The target is fungal ribosomal protein L22e, a component of the large ribosomal subunit. The site of interest combines helices and loops, with polar, charged and hydrophobic side chains close together.

The target sequence: MVAGTGTPKKGQKVTKKYIINATQPTNDRIFDPSAFATFLQQRIKVEGRTGNLGDAITVSNLGDGRIEIVSHQEFSGRYLKYLTKKFLKKQQLRDWLRVVATAKGEYSLKFFNVVGDEGEEDED

The starting binder, a 116-residue nanobody: EVQLVESGGGLVQPGRSLTLSCAASGFTDSISIMGWYRQAPGKQRELVAAILRESTYYADSVKGRFTISRDNAKNSIYLQMNSLRPEDTALYYCAAKLAGEARNYWGQGTQVTVSS

Predicted starting complex, target first:
């Protein structure tokens, strides 16, 4: 038996917003934000299953190369970064681009500098 | 099939200049990125310079000394390397990514050795 009586559940059902900023690679025509949004919709797990976001998670292409993810359930920035790296690998863009946290809840796709960034990006 | 052919490598003295060329052939789609990587013995391959539709990128270690350029009529890129240093010694690879394809294409590499 777990003694969780009367304890408020912090973070559960909390709405969070994330931004993936891919404006530069989109303007350079090397990143397709619509394909990325579709990838996220297919790969994000809800209730242990992929492909069924319902109202729990909304993925929006903002039209300027930014993709917004709004979650009404537990969804970490680390998980978003992981999925973004996975998409870049699938698109053969990992040789050119890294996913860099630029603010709380915001990540940008940037060309990497050689040594230090490469070690951080290998956490798949 | 797409082929990338590098040329222009060689042995040069420190402080001298060298121009690398990379000619792309056999492509059926527009090239979205072209660039140069290098790999020194015992080190990981690093991106040196890239040229895109509206952007260029240079590694910090080469800014101000190297210049990437493109000749769209010849489907070629060039790397002008000035003020060469021994630490620029490496095998230099041309790389390209075509629009609409997930695959990157790589040349065989051209050796640049900077030594007195």
């Amino acid at each position: 038996m777990v003694a969780g009586t009367g304890t408020p559940k912090k973070g559960q059902k909390v709405t969070k917003k994330y931004i993936i900023n891919a404006t530069q690679p989109t303007n350079d025509r090397i990143f397709d934000p619509s394909a990325f949004a579709t990838f996220l919709q297919q790969r994000i797990k809800v209730e242990g299953r992929t492909g069924n976001l319902g109202d729990a998670i909304t993925v929006s292409n903002l039209g300027d190369g930014r993709i917004e993810i709004v979650s009404h359930q537990e969804f970490s920035g680390r998980y978003l970064k992981y999925l973004t790296k996975k998409f870049l690998k699938k698109q053969q863009l990992r040789d050119w681009l890294r996913v860099v946290a630029t603010a709380k809840g915001e990540y940008s796709l940037k060309f990497f500098n050689v040594v230090g960034d490469e070690g951080e990006e290998d956490e798949d | 099939e797409v082929q990338l052919v590098e040329s222009g490598g060689g042995l040069v003295q420190p402080g001298r200049s060298l121009t690398l060329s990379c000619a792309a052939s056999g492509f059926t789609d527009s090239i979205s990125i072209m660039g140069w990587y290098r790999q020194a013995p015992g080190k990981q391959r690093e991106l040196v310079a890239a040229i895109l539709r509206e952007s260029t990128y240079y590694a910090d270690s080469v800014k101000g000394r190297f210049t990437i350029s493109r000749d769209n009529a010849k489907n070629s890129i060039y790397l002008q390397m000035n003020s060469l240093r021994p630490e620029d010694t490496a095998l230099y690879y041309c790389a390209a990514k075509l629009a609409g394809e997930a695959r990157n294409y790589w040349g065989q590499g051209t050796q640049v050795t900077v030594s007195s």

On the target, the helices contribute Gln24, Asn27, Asp28 and Gln91, and the loops contribute Arg29, Ile30, Gln92, Leu93, Asp95, Trp96, Phe111, Phe112 and Val115. Numbering runs sequentially along each chain and follows no antibody scheme. Every structure and binding outcome here is computed rather than measured.

Each step makes one swap in the best design so far. At first that is the starting nanobody, which cannot be placed on the target with confidence, so its residues have no reliable contacts.

The first step is I33D, which trades a hydrophobic side chain in the binder's CDR1 loop for an acid. Would this variant be expected to outcompete the starting design? No, it would plausibly lose. Its placement is just as uncertain, so contacts cannot explain why.

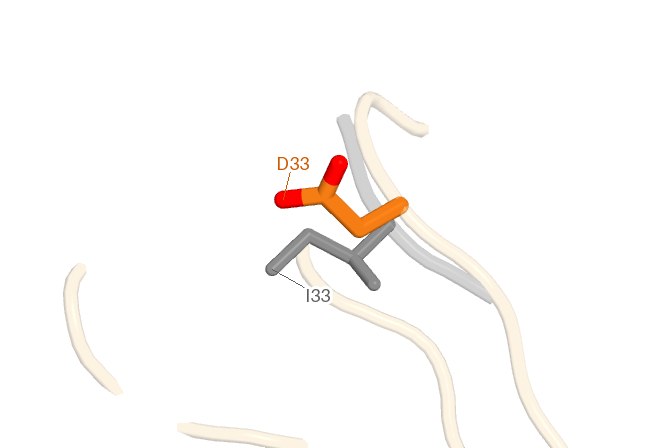
I33D, with the old side chain in gray and the new one in orange; target residues are blue in the close-ups, though none is near enough to appear here. The close-ups each come from a single predicted structure, whose polar contacts are dashed; only those that persist from model to model count as bonds in the text.

I33V keeps the same position hydrophobic and branched but removes a carbon. Does it show enhanced predicted affinity? No, the two are comparable. There is still no dependable pose, and Ile33 stays.

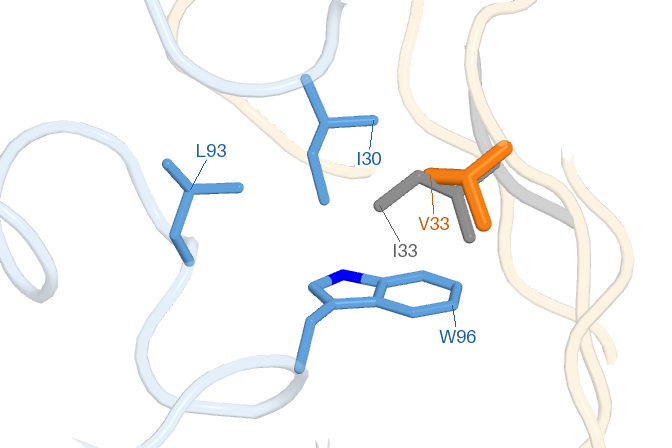
I33V, with target residues Ile30, Leu93 and Trp96.

In the binder's CDR3 loop, N104D turns a neutral amide into an acid of similar shape. Is this predicted to be the better binder? No, it is predicted to be worse. Neither version settles on the target, which leaves the cause open.

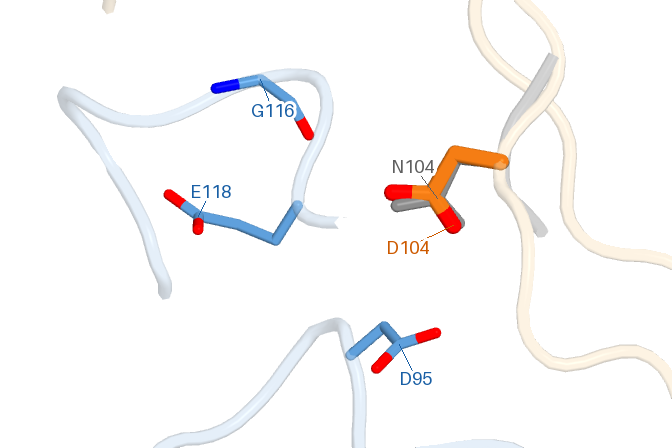
N104D, with the old binder laid onto the new pose near target Asp95, Gly116 and Glu118.

Y57R replaces an aromatic ring in CDR2 with a long, positively charged side chain. What does it do to the modelled strength of the complex? It weakens it, again without a pose firm enough to interpret.

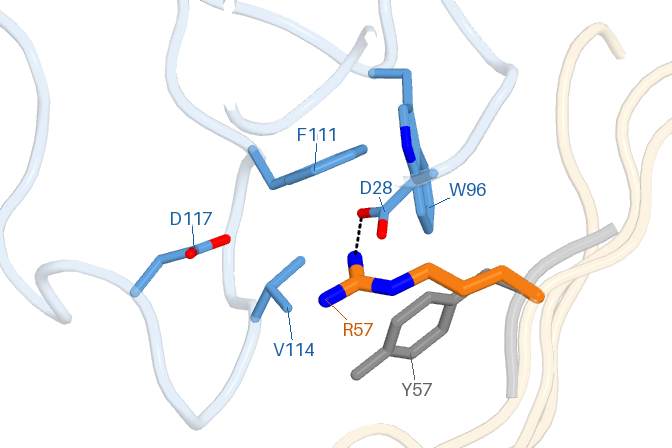
Y57R, with the old binder overlaid on the new pose beside target residues including Asp28, Trp96 and Phe111.

K97G strips away the side chain of Lys97 in CDR3. Suppose a colleague expects poorer binding: does the prediction agree? Yes, it does. The nanobody's position remains unresolved, but simply removing the lysine appears not to help.

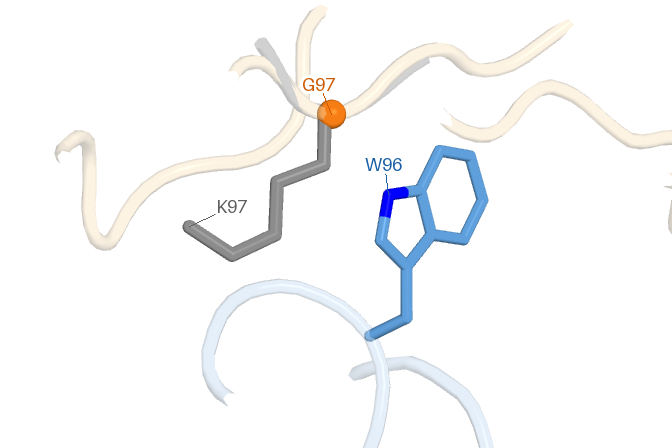
K97G, with the old binder laid onto the new pose near target Trp96.

Next door, A96V adds a little hydrophobic bulk to the binder. Would it outcompete the starting design? Plausibly not, as they are predicted to be evenly matched. No clear pose emerges, and the starting sequence remains the best design so far.

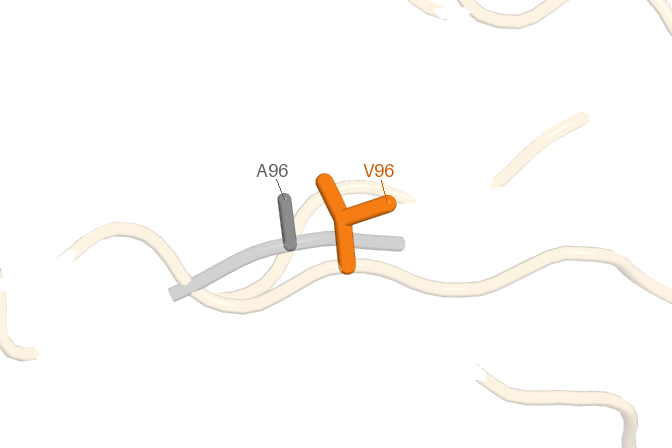
A96V, with no target residue close enough to draw.

K97Y exchanges the flexible, charged Lys97, which has no defined partner, for an aromatic ring tipped with a hydroxyl. Does the variant show enhanced affinity? Yes, the predicted gain is large, and the nanobody now takes up a defined position. Tyr97 nestles among target Ile30, Gln92, Leu93 and Trp96 and hydrogen bonds to the backbone of Gln91. The likely reason is that tyrosine suits both parts of this patch: its ring covers hydrophobic surface while its hydroxyl meets a polar backbone group. K97Y is carried forward.

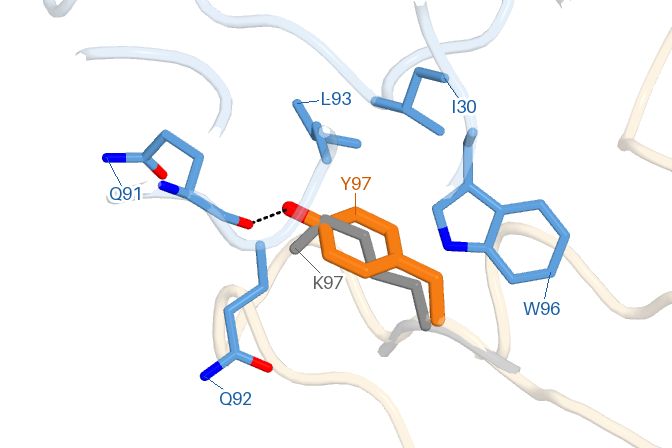
K97Y, with target Ile30, Gln91, Gln92, Leu93 and Trp96.

In this pose, Leu52 of CDR2 rests against target Asp28, Ile30 and Phe111. Is L52I, which moves the side chain's branch point, predicted to give a better binder? No, a comparable one. Ile52 keeps Asp28 and Phe111 but loses Ile30. Binder Tyr57 gains a hydrogen bond to target Gln24 and leaves Asn113, while binder Tyr97 slips off Ile30. These shifts may be minor or may cancel out, and Leu52 stays.

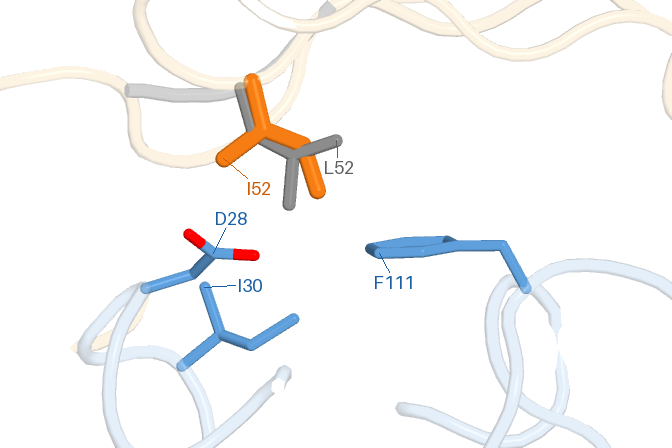
L52I, with target Asp28, Ile30 and Phe111.

Ser55, also in CDR2, hydrogen bonds to target Asp28. What does S55N do to the computed strength of the complex? Nothing notable. Asn55 only grazes Asp28, and binder Tyr57 and Tyr97 lose their packing against target Asn113 and Ile30, respectively. That suggests none of these interactions is decisive alone. The serine is kept.

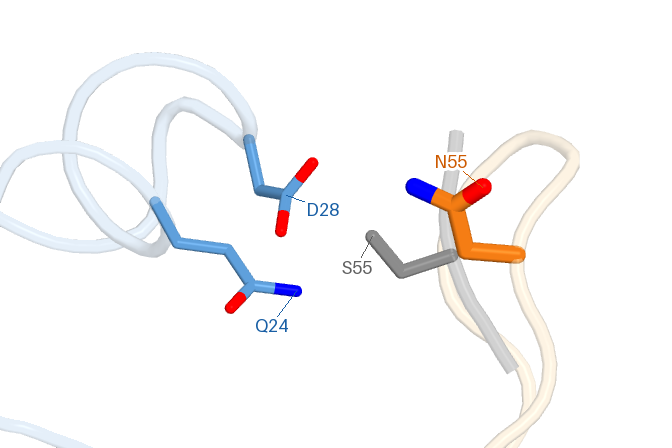
S55N, with target Gln24 and Asp28.

Ser32 in CDR1 just brushes target Arg29 and Ile30, and S32M puts a longer, greasier side chain there. Is a colleague who expects weaker binding backed by the prediction? Yes. Met32 does pack against Ile30, and binder Asn104 gains packing with target Trp96, but binder Ala102 comes away from target Gln91. The extra bulk may nudge the neighboring loops, at a cost that the new contacts do not repay.

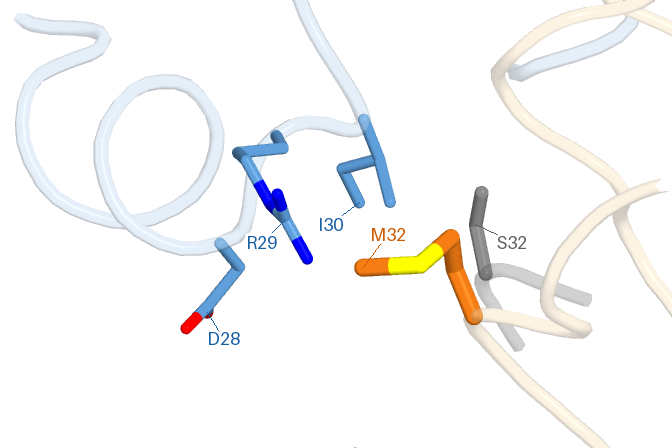
S32M, with target Asp28, Arg29 and Ile30.

S32Y replaces the same lightly engaged serine with a rigid ring. Would this variant outcompete the best design so far? No, it is predicted to lose by a wide margin. Tyr32 finds no stable partner. Binder Ile31 now reaches target Arg29, but binder Leu47 leaves Trp96, Tyr97 leaves Ile30, and Asn104 loses its hydrogen bond to Asp95. Together with the methionine result, this suggests that bulk at position 32 disturbs how the rest of the binder sits.

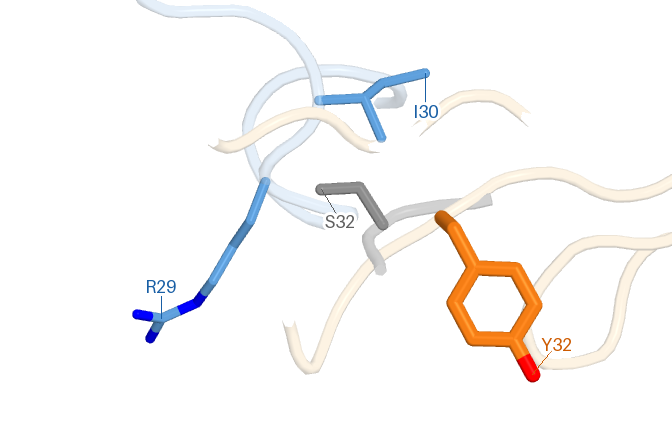
S32Y, with target Arg29 and Ile30.

L52F places an aromatic ring where the binder's leucine meets target Asp28, Ile30 and Phe111. Is predicted affinity enhanced? No, it is sharply diminished. Phe52 retains Asp28 and Phe111, while both it and binder Tyr97 lose Ile30. The harmless isoleucine swap loses those same contacts, so they do not explain the drop. One possibility is that the space accepts a leucine-sized side chain but is cramped for a ring.

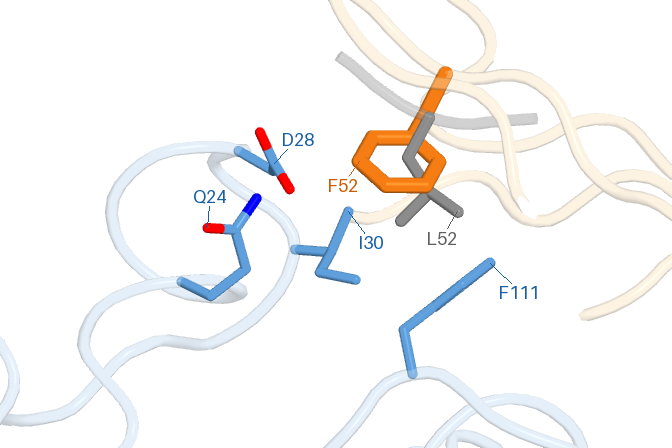
L52F, with target Gln24, Asp28, Ile30 and Phe111.

Binder Tyr57 lies along target Phe111, Phe112 and Asn113 and hydrogen bonds to the backbone of Phe112. Y57F removes only its hydroxyl. Is this predicted to be the better binder? No, it comes out worse. Phe57 keeps just the packing against Phe112, and binder Tyr97 loses touch with target Ile30. The hydroxyl probably helps hold the ring in place along this loop.

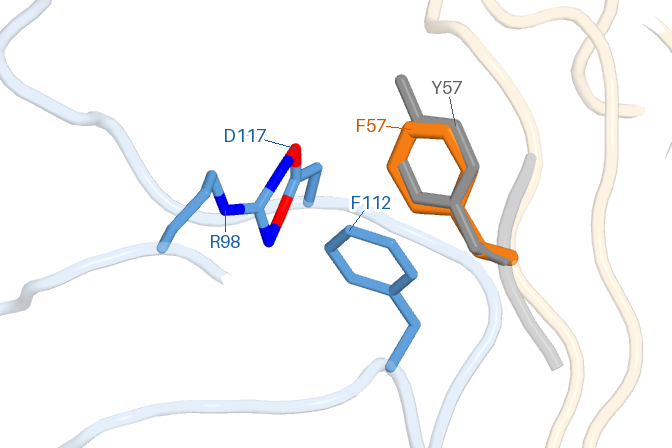
Y57F, with the old binder laid onto the new pose near target Arg98, Phe112 and Asp117.

Binder Tyr97 contacts target Ile30, Gln92, Leu93 and Trp96, as well as the Gln91 backbone. What does Y97L, a swap to a smaller hydrophobic residue, do to the modelled complex? It weakens it greatly, and the nanobody can no longer be placed reliably. Hydrophobicity alone seems insufficient here, since leucine lacks tyrosine's reach, flat face and hydroxyl.

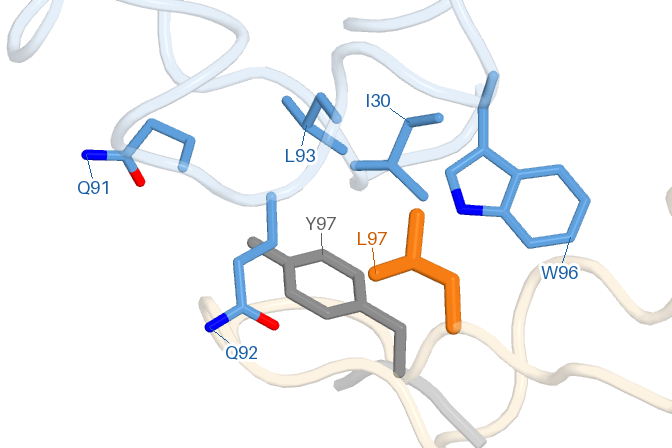
Y97L, with target Ile30, Gln91, Gln92, Leu93 and Trp96.

Asn104 in CDR3 forms hydrogen bonds with target Gln92, Asp95 and Trp96, and N104F trades its amide for a ring. If a colleague suspects this binds more poorly, does the prediction concur? Yes, it does. Phe104 packs against Gln92 and Trp96, and its backbone still bonds to Gln92, but the side-chain hydrogen bonds are gone. Elsewhere, binder Ser32 engages target Arg29 and Ile30, and binder Tyr37 moves its hydrogen bond from the Asp95 backbone to Trp96. Binder Ala95 and Tyr97 lose packing with Trp96 and Gln92, respectively. The new packing apparently cannot make up for the polar network.

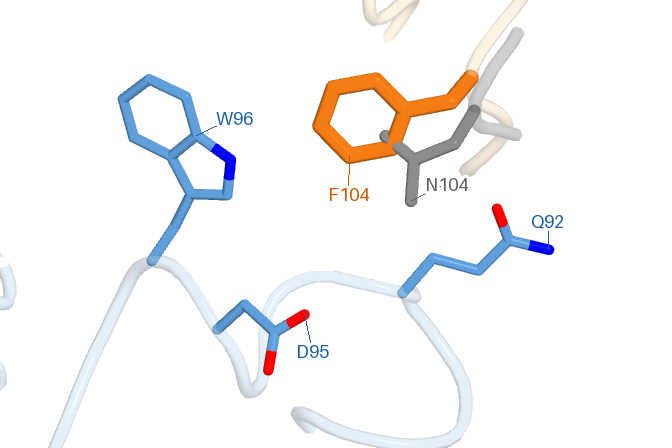
N104F, with target Gln92, Asp95 and Trp96.

Y57E puts a flexible acid in place of the binder ring that lies along target Phe111, Phe112 and Asn113. Would it be expected to outcompete the best design so far? Yes, plausibly it would. Glu57 packs only against Phe111 and lacks the bond to the Phe112 backbone, while binder Leu47 gains contact with Phe111. The contacts do not fully explain the gain. Glutamate may let the framework sit closer, and its charge may suit this lysine-rich target, which would fit the earlier setback with arginine, although no salt bridge appears. Y57E joins K97Y in the best design so far.

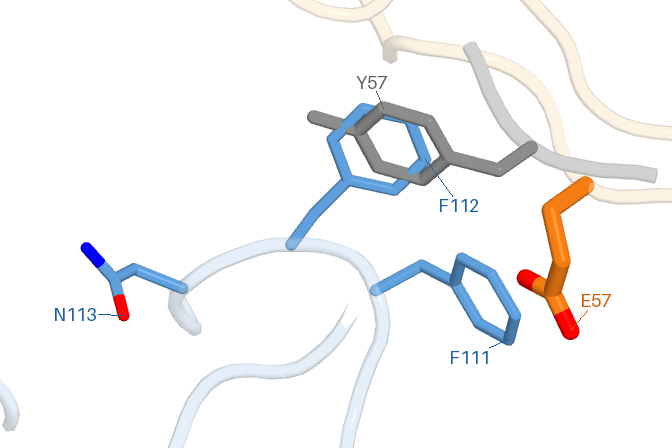
Y57E, with target Phe111, Phe112 and Asn113.

Ala59 in CDR2 sits against target Phe112, and A59D introduces another acid there. Does it show enhanced computed affinity? No, affinity is comparable. Asp59 makes the same contact, so the position seems tolerant, and extra negative charge is evidently no automatic benefit. Ala59 stays.

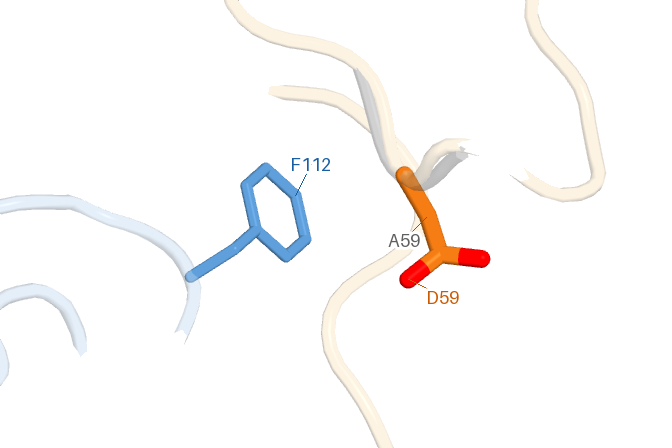
A59D, with target Phe112.

E57M replaces the binder glutamate touching target Phe111 with an uncharged side chain of similar length. Is this predicted to be the better binder? No, it is predicted to be far worse. Met57 still reaches Phe111, though binder Ile33 no longer does, a small change for so large a drop. Since phenylalanine also fares worse than tyrosine here, the position probably benefits from a polar tip, preferably an acidic one.

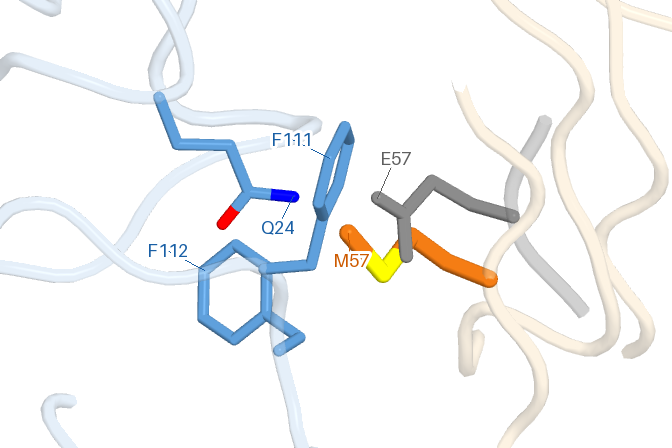
E57M, with target Gln24, Phe111 and Phe112.

Y97A leaves a methyl group where the binder's tyrosine meets target Ile30, Gln91, Gln92, Leu93 and Trp96. What does it do to the predicted strength of the complex? It weakens it severely, and the defined pose disappears. Even with Glu57 present, the interface appears to depend on Tyr97.

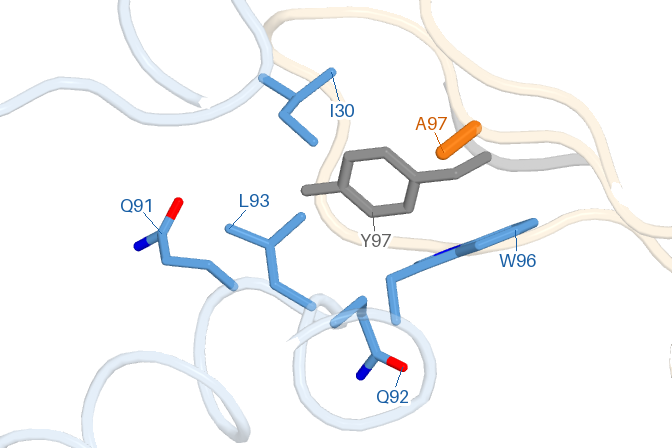
Y97A, with target Ile30, Gln91, Gln92, Leu93 and Trp96.

The best design overall is Y57E/K97Y. It is predicted to bind far better than the starting nanobody, and its interface is modelled with confidence.

Its sequence: EVQLVESGGGLVQPGRSLTLSCAASGFTDSISIMGWYRQAPGKQRELVAAILRESTEYADSVKGRFTISRDNAKNSIYLQMNSLRPEDTALYYCAAYLAGEARNYWGQGTQVTVSS

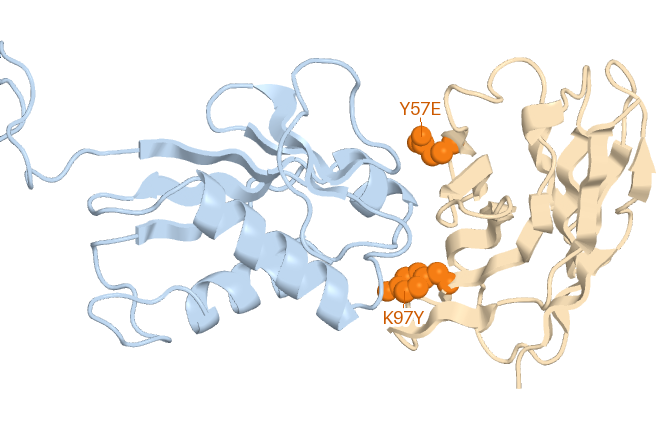
The whole final complex, with the target in pale blue, the binder in pale orange and the Y57E/K97Y side chains as orange spheres.

What the predictions favor above all is tyrosine at binder position 97, with its ring against target Ile30, Leu93 and Trp96 and its hydroxyl at the Gln91 backbone. Around it, binder Ile33, Tyr37, Leu47, Ala50 and Ala95 help cover target Trp96, while Ile33, Leu47 and Leu52 meet Phe111. The support from positions 37, 47, 50 and 95 is read from the structure alone, since no swap tests it.

The predictions also favor polar residues beside this hydrophobic center. Glutamate does best of those tried at binder position 57, despite its aromatic neighbor on the target, and asparagine at 104 supplies hydrogen bonds to target Gln92, Asp95 and Trp96. Binder position 52 suits a medium aliphatic residue such as leucine or isoleucine, and position 32 does best left small. Positions 55 and 59 tolerate the modest changes tried.

The swaps to avoid are those that remove Tyr97, add bulk at 32, put an aromatic ring at 52, or leave a purely hydrophobic side chain at 57 or 104. Aspartate at 33 or 104 and arginine at 57 also look unfavorable, though that evidence comes from designs without a reliable pose.